# Reading a nanobody interface on a bacterial endonuclease

The target, an endonuclease (or one domain of it) from candidate-phyla bacteria: MYYVYVIKSVGEDWYYVGLTNNVNKRLHQHNLAQSTSTKAHSPFKLIYSKSFTDRMSARDYEKFLKIHSNKEKLIKSLQIAEVAKW

The starting nanobody: EVQLLESGGGLVQPGGSLRLSCAASGRPLIYMPKAWFRQAPGKERELVSEIDVLDYIRYADSVKGRFTISRDNSKNTLYLQMNSLKPEDTAVYYCNASRWRSGREYKYWGQGTLVTVSS

Predicted complex (target, then binder):
């Protein structure tokens, strides 16, 4: 099982998209500042993940989500979904 | 709270078609990842198709080319068009939606609608 995940810096408006087979372990690594790409913005919280049965499908989605406009739209939708009611 | 209500299931012959609907209330589906799952007797529940908030769509290999997921945000409804139905498609079909709140994923399920494909 593979996951595409999004984490948000607790202290700033900064987001990271990644791919892993273990979200909890990877989040822990980010929070120990053990990832070069994210250590300047630690600590983080998980705000989204999506599971895939094969790595290639996960990588295709990761690439799709790393496109700036897609990433921004997802983040906005998650923020609205947290508070939106019908 | 999100409530999901499936409809459109029934008995159909092999090669036939059905259209499932999932009406949602309580929250707008436009902001939620949403999916169809199915469970055949004696089997685990499996993903059939998924459409996320970016309209990124996935299909199970077993249904590609035969099933089409869609949504109508104005009616707060998710659809599954099922064509070229096979006996193997016999299952209870479930609507699913999820949302993230405070770092947690909350999943919502409908009660299911039965699809039987048999001569």
């Amino acid at each position: 099982m593979y996951y595409v995940y999004v984490i948000k810096s607790v202290g700033e408006d900064w987001y990271y998209v990644g791919l892993t087979n273990n979200v909890n372990k990877r989040l822990h690594q980010h929070n120990l500042a053990q990832s070069t790409s994210t250590k300047a913005h630690s600590p983080f919280k998980l705000i989204y993940s999506k599971s895939f049965t094969d790595r290639m499908s996960a990588r295709d989605y990761e690439k799709f989500l790393k496109i700036h406009s897609n990433k921004e739209k997802l983040i906005k939708s998650l923020q609205i979904a947290e508070v939106a009611k019908w | 709270e999100v409530q999901l209500l499936e409809s459109g299931g029934g008995l159909v012959q092999p090669g036939g078609s059905l259209r499932l609907s999932c009406a949602a209330s309580g929250r707008p589906l436009i902001y939620m990842p949403k999916a169809w799952f199915r469970q055949a007797p004696g089997k685990e529940r499996e993903l059939v198709s998924e459409i996320d908030v970016l309209d990124y769509i996935r299909y199970a290999d077993s249904v590609k080319g035969r099933f089409t997921i869609s949504r109508d945000n104005s009616k707060n409804t998710l659809y599954l068009q099922m064509n070229s139905l096979k006996p193997e498609d016999t299952a209870v079909y479930y609507c699913n939606a999820s949302r993230w709140r405070s770092g947690r994923e909350y999943k919502y399920w409908g009660q299911g609608t039965l699809v039987t494909v048999s001569s």

The site spanned a target strand around Leu46 to Phe52, helical residues from Asp60 to Glu82, and a tail ending in Trp86. The nanobody's CDR1 loop faced the tail and adjoining helix, while CDR2 and CDR3 reached both helix and strand. Numbering runs sequentially along each chain, without an antibody scheme.

All structures and binding changes here came from a prediction model, not from measurement. Every edit was to the nanobody, and each mutant was built from and compared with the best design so far.

## 1. Positions 30, 58 and 101

The first mutant combined Ile30 to Ser in CDR1, Arg58 to Ile in CDR2 and Arg101 to Leu in CDR3. Ile30 had no stable contact, and Arg101 only grazed target Glu82. Arg58 lay against target Phe52 and hydrogen-bonded to the Ser51 backbone, close to the positive Lys50.

The predicted effect was positive, and all three edits were kept. Ile58 still met target Phe52, Leu101 settled against Glu82, and Ser30 stayed free. Relief of charge repulsion may have contributed, although binder Asp52 lost its salt bridge to target Lys50.

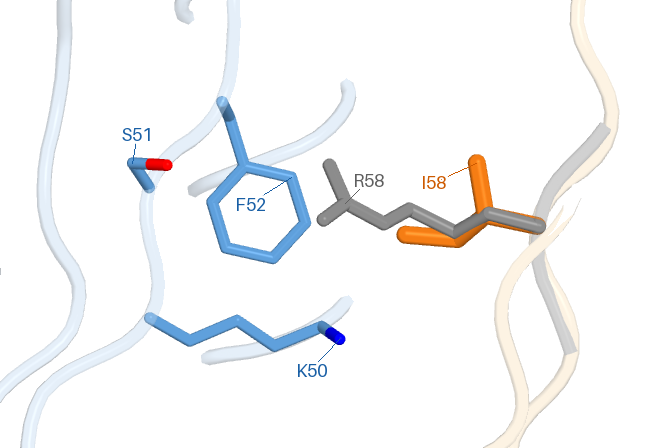
Arg58 to Ile beside target Lys50, Ser51 and Phe52, with the old side chain gray, the new one orange and the target blue. These views use one predicted model apiece and draw its polar contacts as dashes; some don't hold up in repeat predictions, and the text doesn't count them.

## 2. Position 52

Asp52 to Phe replaced a CDR2 residue that hydrogen-bonded to target Tyr61.

This edit was expected to hurt badly. The ring contacted target Lys50, Phe52 and Tyr61, but the hydrogen bond disappeared, as did the backbone bond between binder Gly26 and target Trp86. A bulky ring probably suited this partly polar spot less than a small acid did.

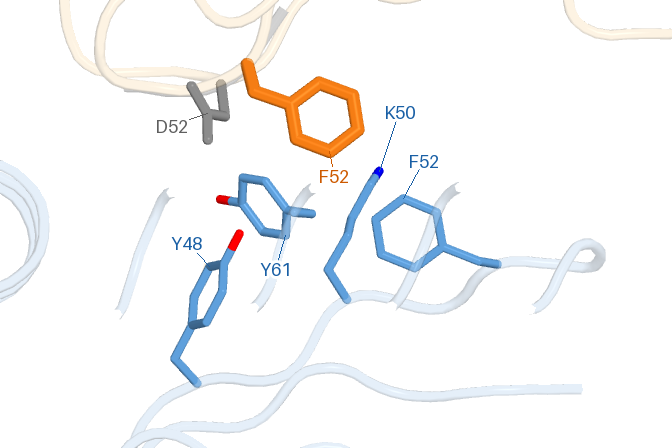
Asp52 to Phe among target Tyr48, Lys50, Phe52 and Tyr61.

## 3. Positions 50, 53 and 54

CDR2 received Glu50 to Arg, Val53 to Pro and Leu54 to Ile. Glu50 had formed a salt bridge with target Lys50, Val53 had touched Ser77, and Leu54 had nestled among Phe64, Asn70, Lys73 and Leu74.

The predicted effect was strongly negative. Ile54 kept the same partners, Pro53 added target Leu74, and Arg50 bonded to the target's Ser51 backbone. Trading a salt bridge for a positive charge against target Lys50 was a plausible cause, though untested alone.

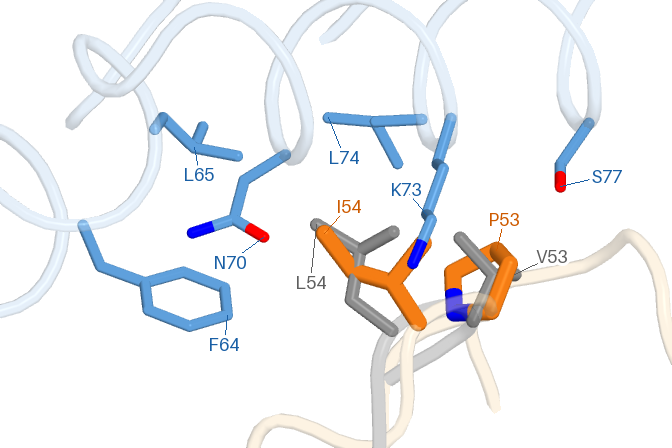
Leu54 to Ile and Val53 to Pro near target Phe64, Leu74 and Ser77.

## 4. Positions 26, 52 and 53

This mutant carried Gly26 to Ala, Asp52 to Asn and Val53 to Ile. Gly26, in CDR1, had shared a backbone hydrogen bond with target Trp86; Asp52 had bonded to Tyr61, and Val53 had rested on Ser77.

Together they were expected to hurt considerably. Asn52 preserved its bond and Ile53 gained target Leu74, but Ala26 only brushed Trp86, and binder Pro28 left target Ala84 and Lys85. A disturbed hold on the tail, or the lost negative charge, may have been responsible.

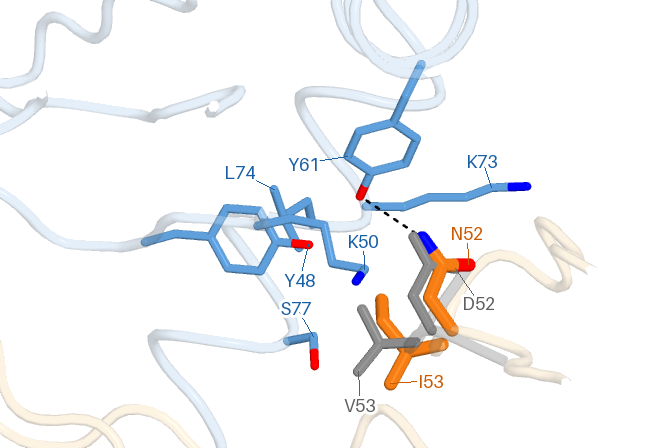
Val53 to Ile and Asp52 to Asn near target Tyr61, Leu74 and Ser77.

## 5. Positions 53 and 100

Val53 to His was paired with Trp100 to Phe. Val53 had met target Ser77, while Trp100, in CDR3, had covered target Leu46, Ile47, Tyr48, Ser49 and Leu78.

A large negative effect was predicted. The model could not place the nanobody reliably, so no new contacts could be read. A smaller ring may have covered the strand poorly, or histidine may have fitted badly against the helix.

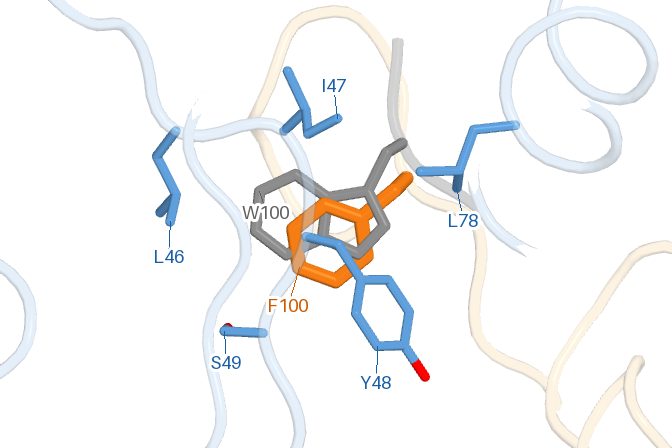
Trp100 to Phe with target Leu46, Ile47, Tyr48, Ser49 and Leu78.

## 6. Positions 31 and 99

Tyr31 to Val in CDR1 came with Arg99 to Ile in CDR3. Tyr31 had spread across target Ser77, Ile80, Ala81 and Ala84, and Arg99 had skimmed Ala81 and Glu82.

The pair was expected to help and was carried forward. Val31 contacted target Ile80 and Ala81, binder Ile99 and Leu101 both met Ala81, and binder Ser102 gained a backbone hydrogen bond with target Glu82. Compact nonpolar side chains probably let both loops close around the small alanine.

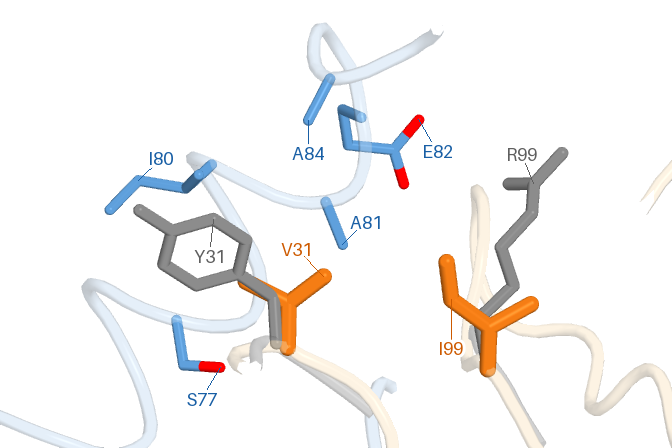
Tyr31 to Val and Arg99 to Ile near target Ile80, Ala81 and Glu82.

## 7. Positions 26, 56 and 101

The edits were Gly26 to Asp, Tyr56 to Asp and Leu101 to Pro. Gly26 had bonded to target Trp86, Tyr56 in CDR2 had leaned on Tyr61 and Phe64, and Leu101 had covered Ala81 and Glu82.

Their predicted effect was severely negative, and no trustworthy binding geometry emerged. Aspartate is a poor partner for aromatic rings, and proline restricts a backbone, but with all three loops altered the cause remained open.

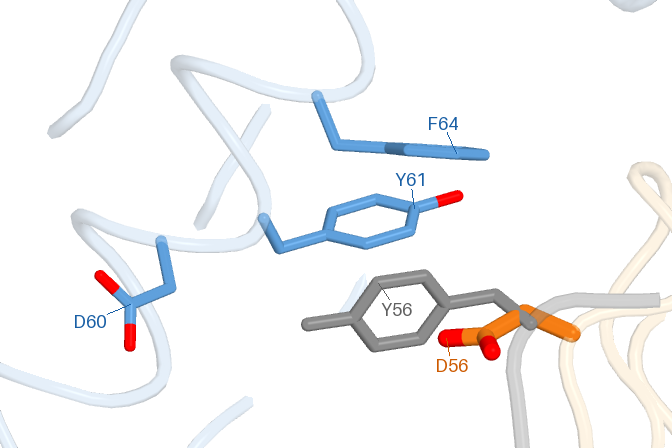
Tyr56 to Asp with target Asp60, Tyr61 and Phe64.

## 8. Position 33

Pro33 to Thr changed a CDR1 residue that made only glancing contact with target Tyr48.

Here the predicted effect was positive, and the edit was kept. Thr33 itself only brushed target Tyr48 and Lys50, so its own contacts explained little. Binder Trp100, however, gained a hydrogen bond to the target's Ser49 backbone, and Pro28 met target Lys85 again. Removing proline may have let the loops settle differently.

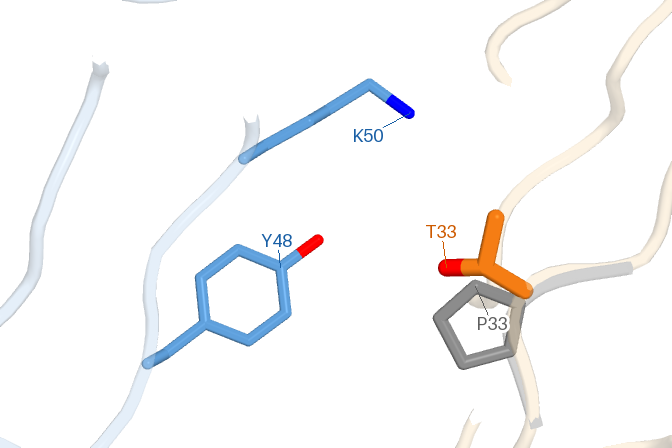
Pro33 to Thr beside target Tyr48 and Lys50.

## 9. Positions 28 and 100

Pro28 to Tyr accompanied Trp100 to Ser. Pro28, in CDR1, had lain against target Ala84, Lys85 and Trp86, and Trp100 had spanned Leu46 to Ser49.

This mutant was expected to hurt binding. The nanobody shifted: Tyr28 met target Ala81, Ser100 hydrogen-bonded to Ser49, and binder Gly26 lost its bond to the tail. The new polar contacts apparently did not make up for the packing lost at both sites.

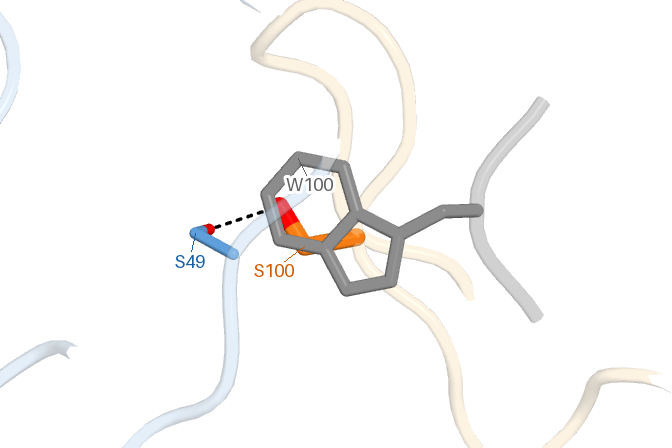
Trp100 to Ser at target Ser49, with the old binder laid onto the new pose.

## 10. Positions 26, 30 and 101

Gly26 to Pro, Ser30 to Gly and Leu101 to Ala came together. Gly26 had held the backbone of target Trp86, Ser30 had grazed Ser77, and Leu101 had touched Ala81 and Glu82.

The predicted effect was sharply negative. Neither Pro26 nor Gly30 made a lasting contact, and Ala101 reached only target Ala81. Other binder residues met target Trp86, but Pro28 lost Ala84 and Lys85, suggesting a less favorable arrangement of the tail.

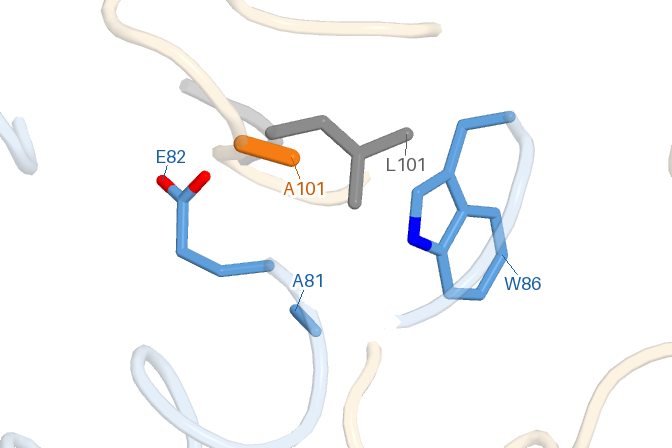
Leu101 to Ala near target Ala81, Glu82 and Trp86.

## 11. Positions 28, 31 and 101

This mutant joined Pro28 to Gly, Val31 to Phe and Leu101 to Arg. Pro28 had supported the target's tail, Val31 had met target Ile80 and Ala81, and Leu101 had met Ala81 and Glu82.

The combination was expected to hurt. Arg101 bonded to the backbone of target Ala81 and Glu82 and reached Trp86, but Phe31 retained only Ile80 and Gly28 scarcely met Trp86. Binder Gly26 also lost its bond, so losses in CDR1 may have outweighed the arginine's gains.

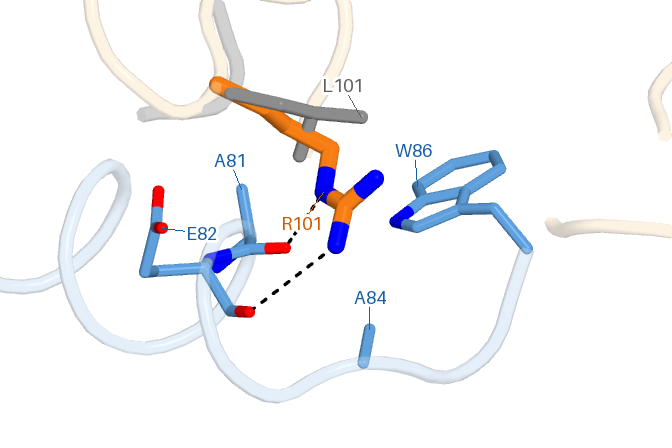
Leu101 to Arg among target Ala81, Glu82, Ala84 and Trp86.

## 12. Position 28

Pro28 to Val, on its own, altered the contact with target Ala84, Lys85 and Trp86.

Its predicted effect was negative. Val28 only grazed target Trp86, and binder Gly26 and framework Asn76 both lost their contacts with it. Since valine is similar in size, proline's rigid ring probably mattered by shaping CDR1 to receive the tail.

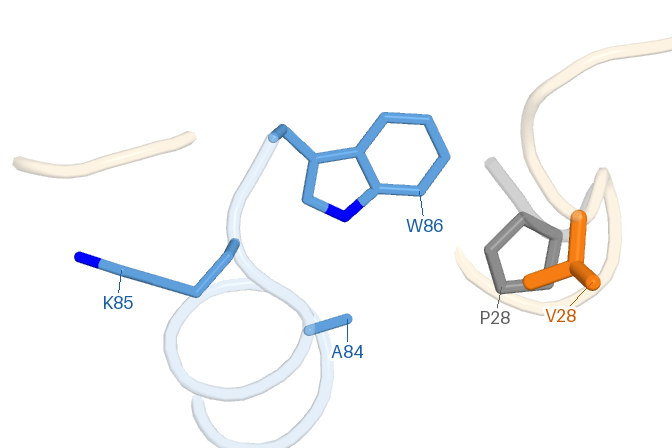
Pro28 to Val beside target Ala84, Lys85 and Trp86.

## 13. Positions 53, 54 and 56

Val53 to Thr, Leu54 to Phe and Tyr56 to Thr all fell in CDR2. Val53 had touched target Ser77, Leu54 had sat between Phe64 and Leu74, and Tyr56 had covered Tyr61 and Phe64.

These edits were expected to hurt. Phe54 added target Leu65, but Thr53 made only faint contacts and Thr56 no stable ones. Binder Asp52 and Ile58 also lost their target partners. The larger ring may have displaced the loop, or threonine may have been too short to replace tyrosine.

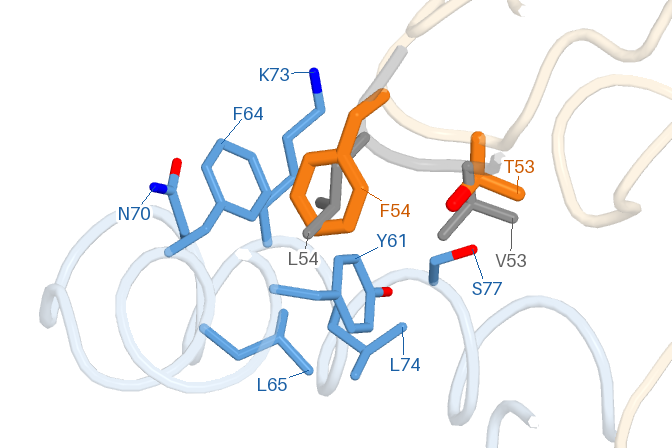
Leu54 to Phe and Val53 to Thr near target Phe64, Leu65, Leu74 and Ser77.

## 14. Position 53

Val53 to Leu lengthened the side chain resting on target Ser77.

The predicted effect was roughly neutral, and valine stayed. Leu53 additionally reached target Tyr48 and Leu74, and binder Asp52 regained its salt bridge with target Lys50. There seemed to be room for leucine, although its extra contacts brought no clear predicted gain.

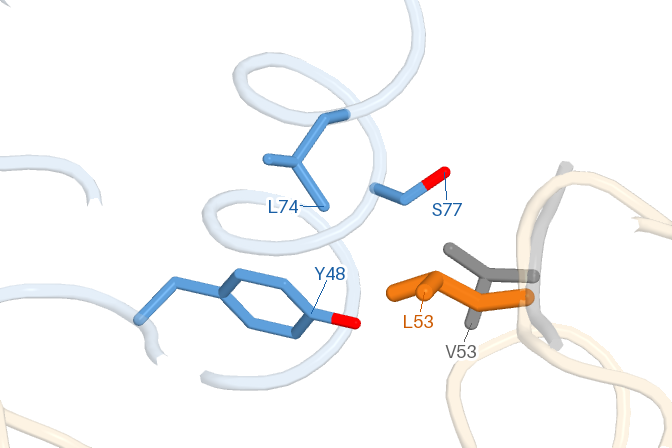
Val53 to Leu among target Tyr48, Leu74 and Ser77.

## 15. Positions 26, 31 and 58

Gly26 to Tyr was combined with Val31 to His and Ile58 to Val. The old residues had engaged target Trp86, the Ile80 and Ala81 pair, and Phe52, respectively.

A negative effect was predicted. His31 hydrogen-bonded to target Ser77 and kept Ile80, but Tyr26 and Val58 had no lasting partners. Binder Pro28 again left target Ala84 and Lys85. The losses at the tail and strand probably outweighed the new bond.

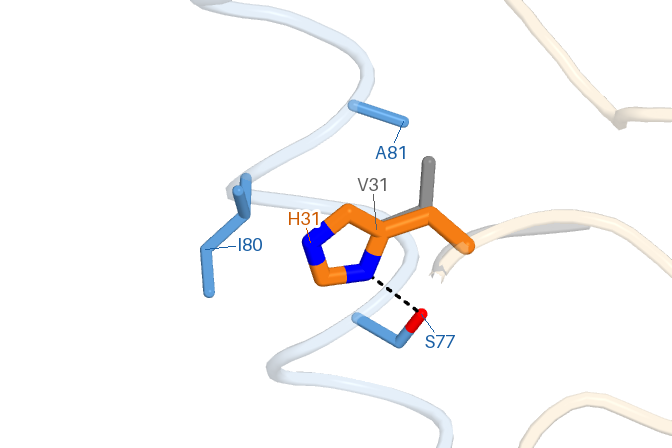
Val31 to His beside target Ser77, Ile80 and Ala81.

## 16. Positions 99, 100 and 102

CDR3 received Ile99 to Phe, Trp100 to Thr and Ser102 to Asn. Ile99 had touched target Ala81, Trp100 had covered the strand and bonded to Ser49, and Ser102 had hydrogen-bonded to Glu82.

The mutant was expected to hurt greatly. Phe99 found no stable partner, Thr100 retained only target Tyr48, and Asn102 merely brushed Leu46. The loop had apparently lost much of its hold on both strand and helix.

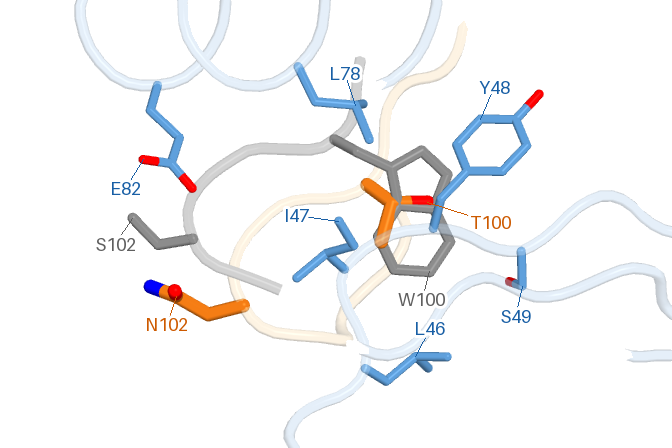
Trp100 to Thr and Ser102 to Asn near target Leu46, Tyr48, Ser49 and Glu82.

## What the predictions favored

The best design overall was mutant 8, carrying Ile30 to Ser, Tyr31 to Val, Pro33 to Thr, Arg58 to Ile, Arg99 to Ile and Arg101 to Leu. Its interface was modelled confidently, and its predicted binding was far better than at the start.

Its sequence: EVQLLESGGGLVQPGGSLRLSCAASGRPLSVMTKAWFRQAPGKERELVSEIDVLDYIIYADSVKGRFTISRDNSKNTLYLQMNSLKPEDTAVYYCNASIWLSGREYKYWGQGTLVTVSS

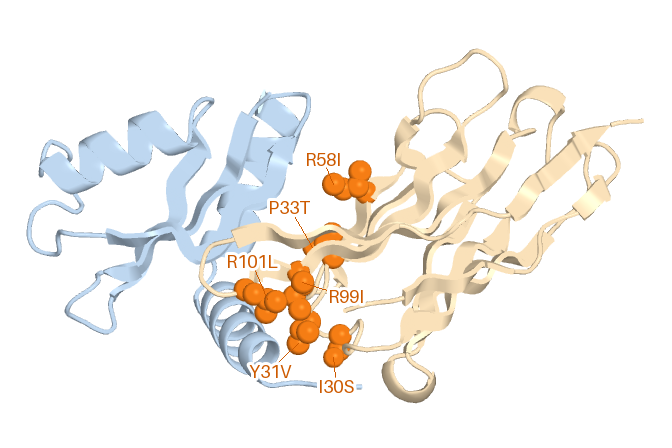
The final complex, with the target pale blue, the binder pale orange and side chains differing from the start as orange spheres.

At the target's tail, the predictions favored binder Gly26 for its backbone bond and Pro28 for its fit. Around target Ala81 they favored aliphatic side chains at binder positions 31, 99 and 101, with Ser102 bonding to target Glu82. Along the strand they favored Trp100's broad ring, Ile58 against target Phe52, and the acidic Glu50 facing target Lys50. On the remaining helical surface they favored binder Asp52 bonding to target Tyr61, valine or leucine at 53, Leu54 between target Phe64 and Leu74, and an aromatic Tyr56. Binder position 33 did better with threonine than proline.

Single edits argued against phenylalanine at binder position 52 and valine at 28. Combined edits suggested, less directly, avoiding any replacement of Gly26, smaller side chains at 56 or 100, and positive charge near target Lys50.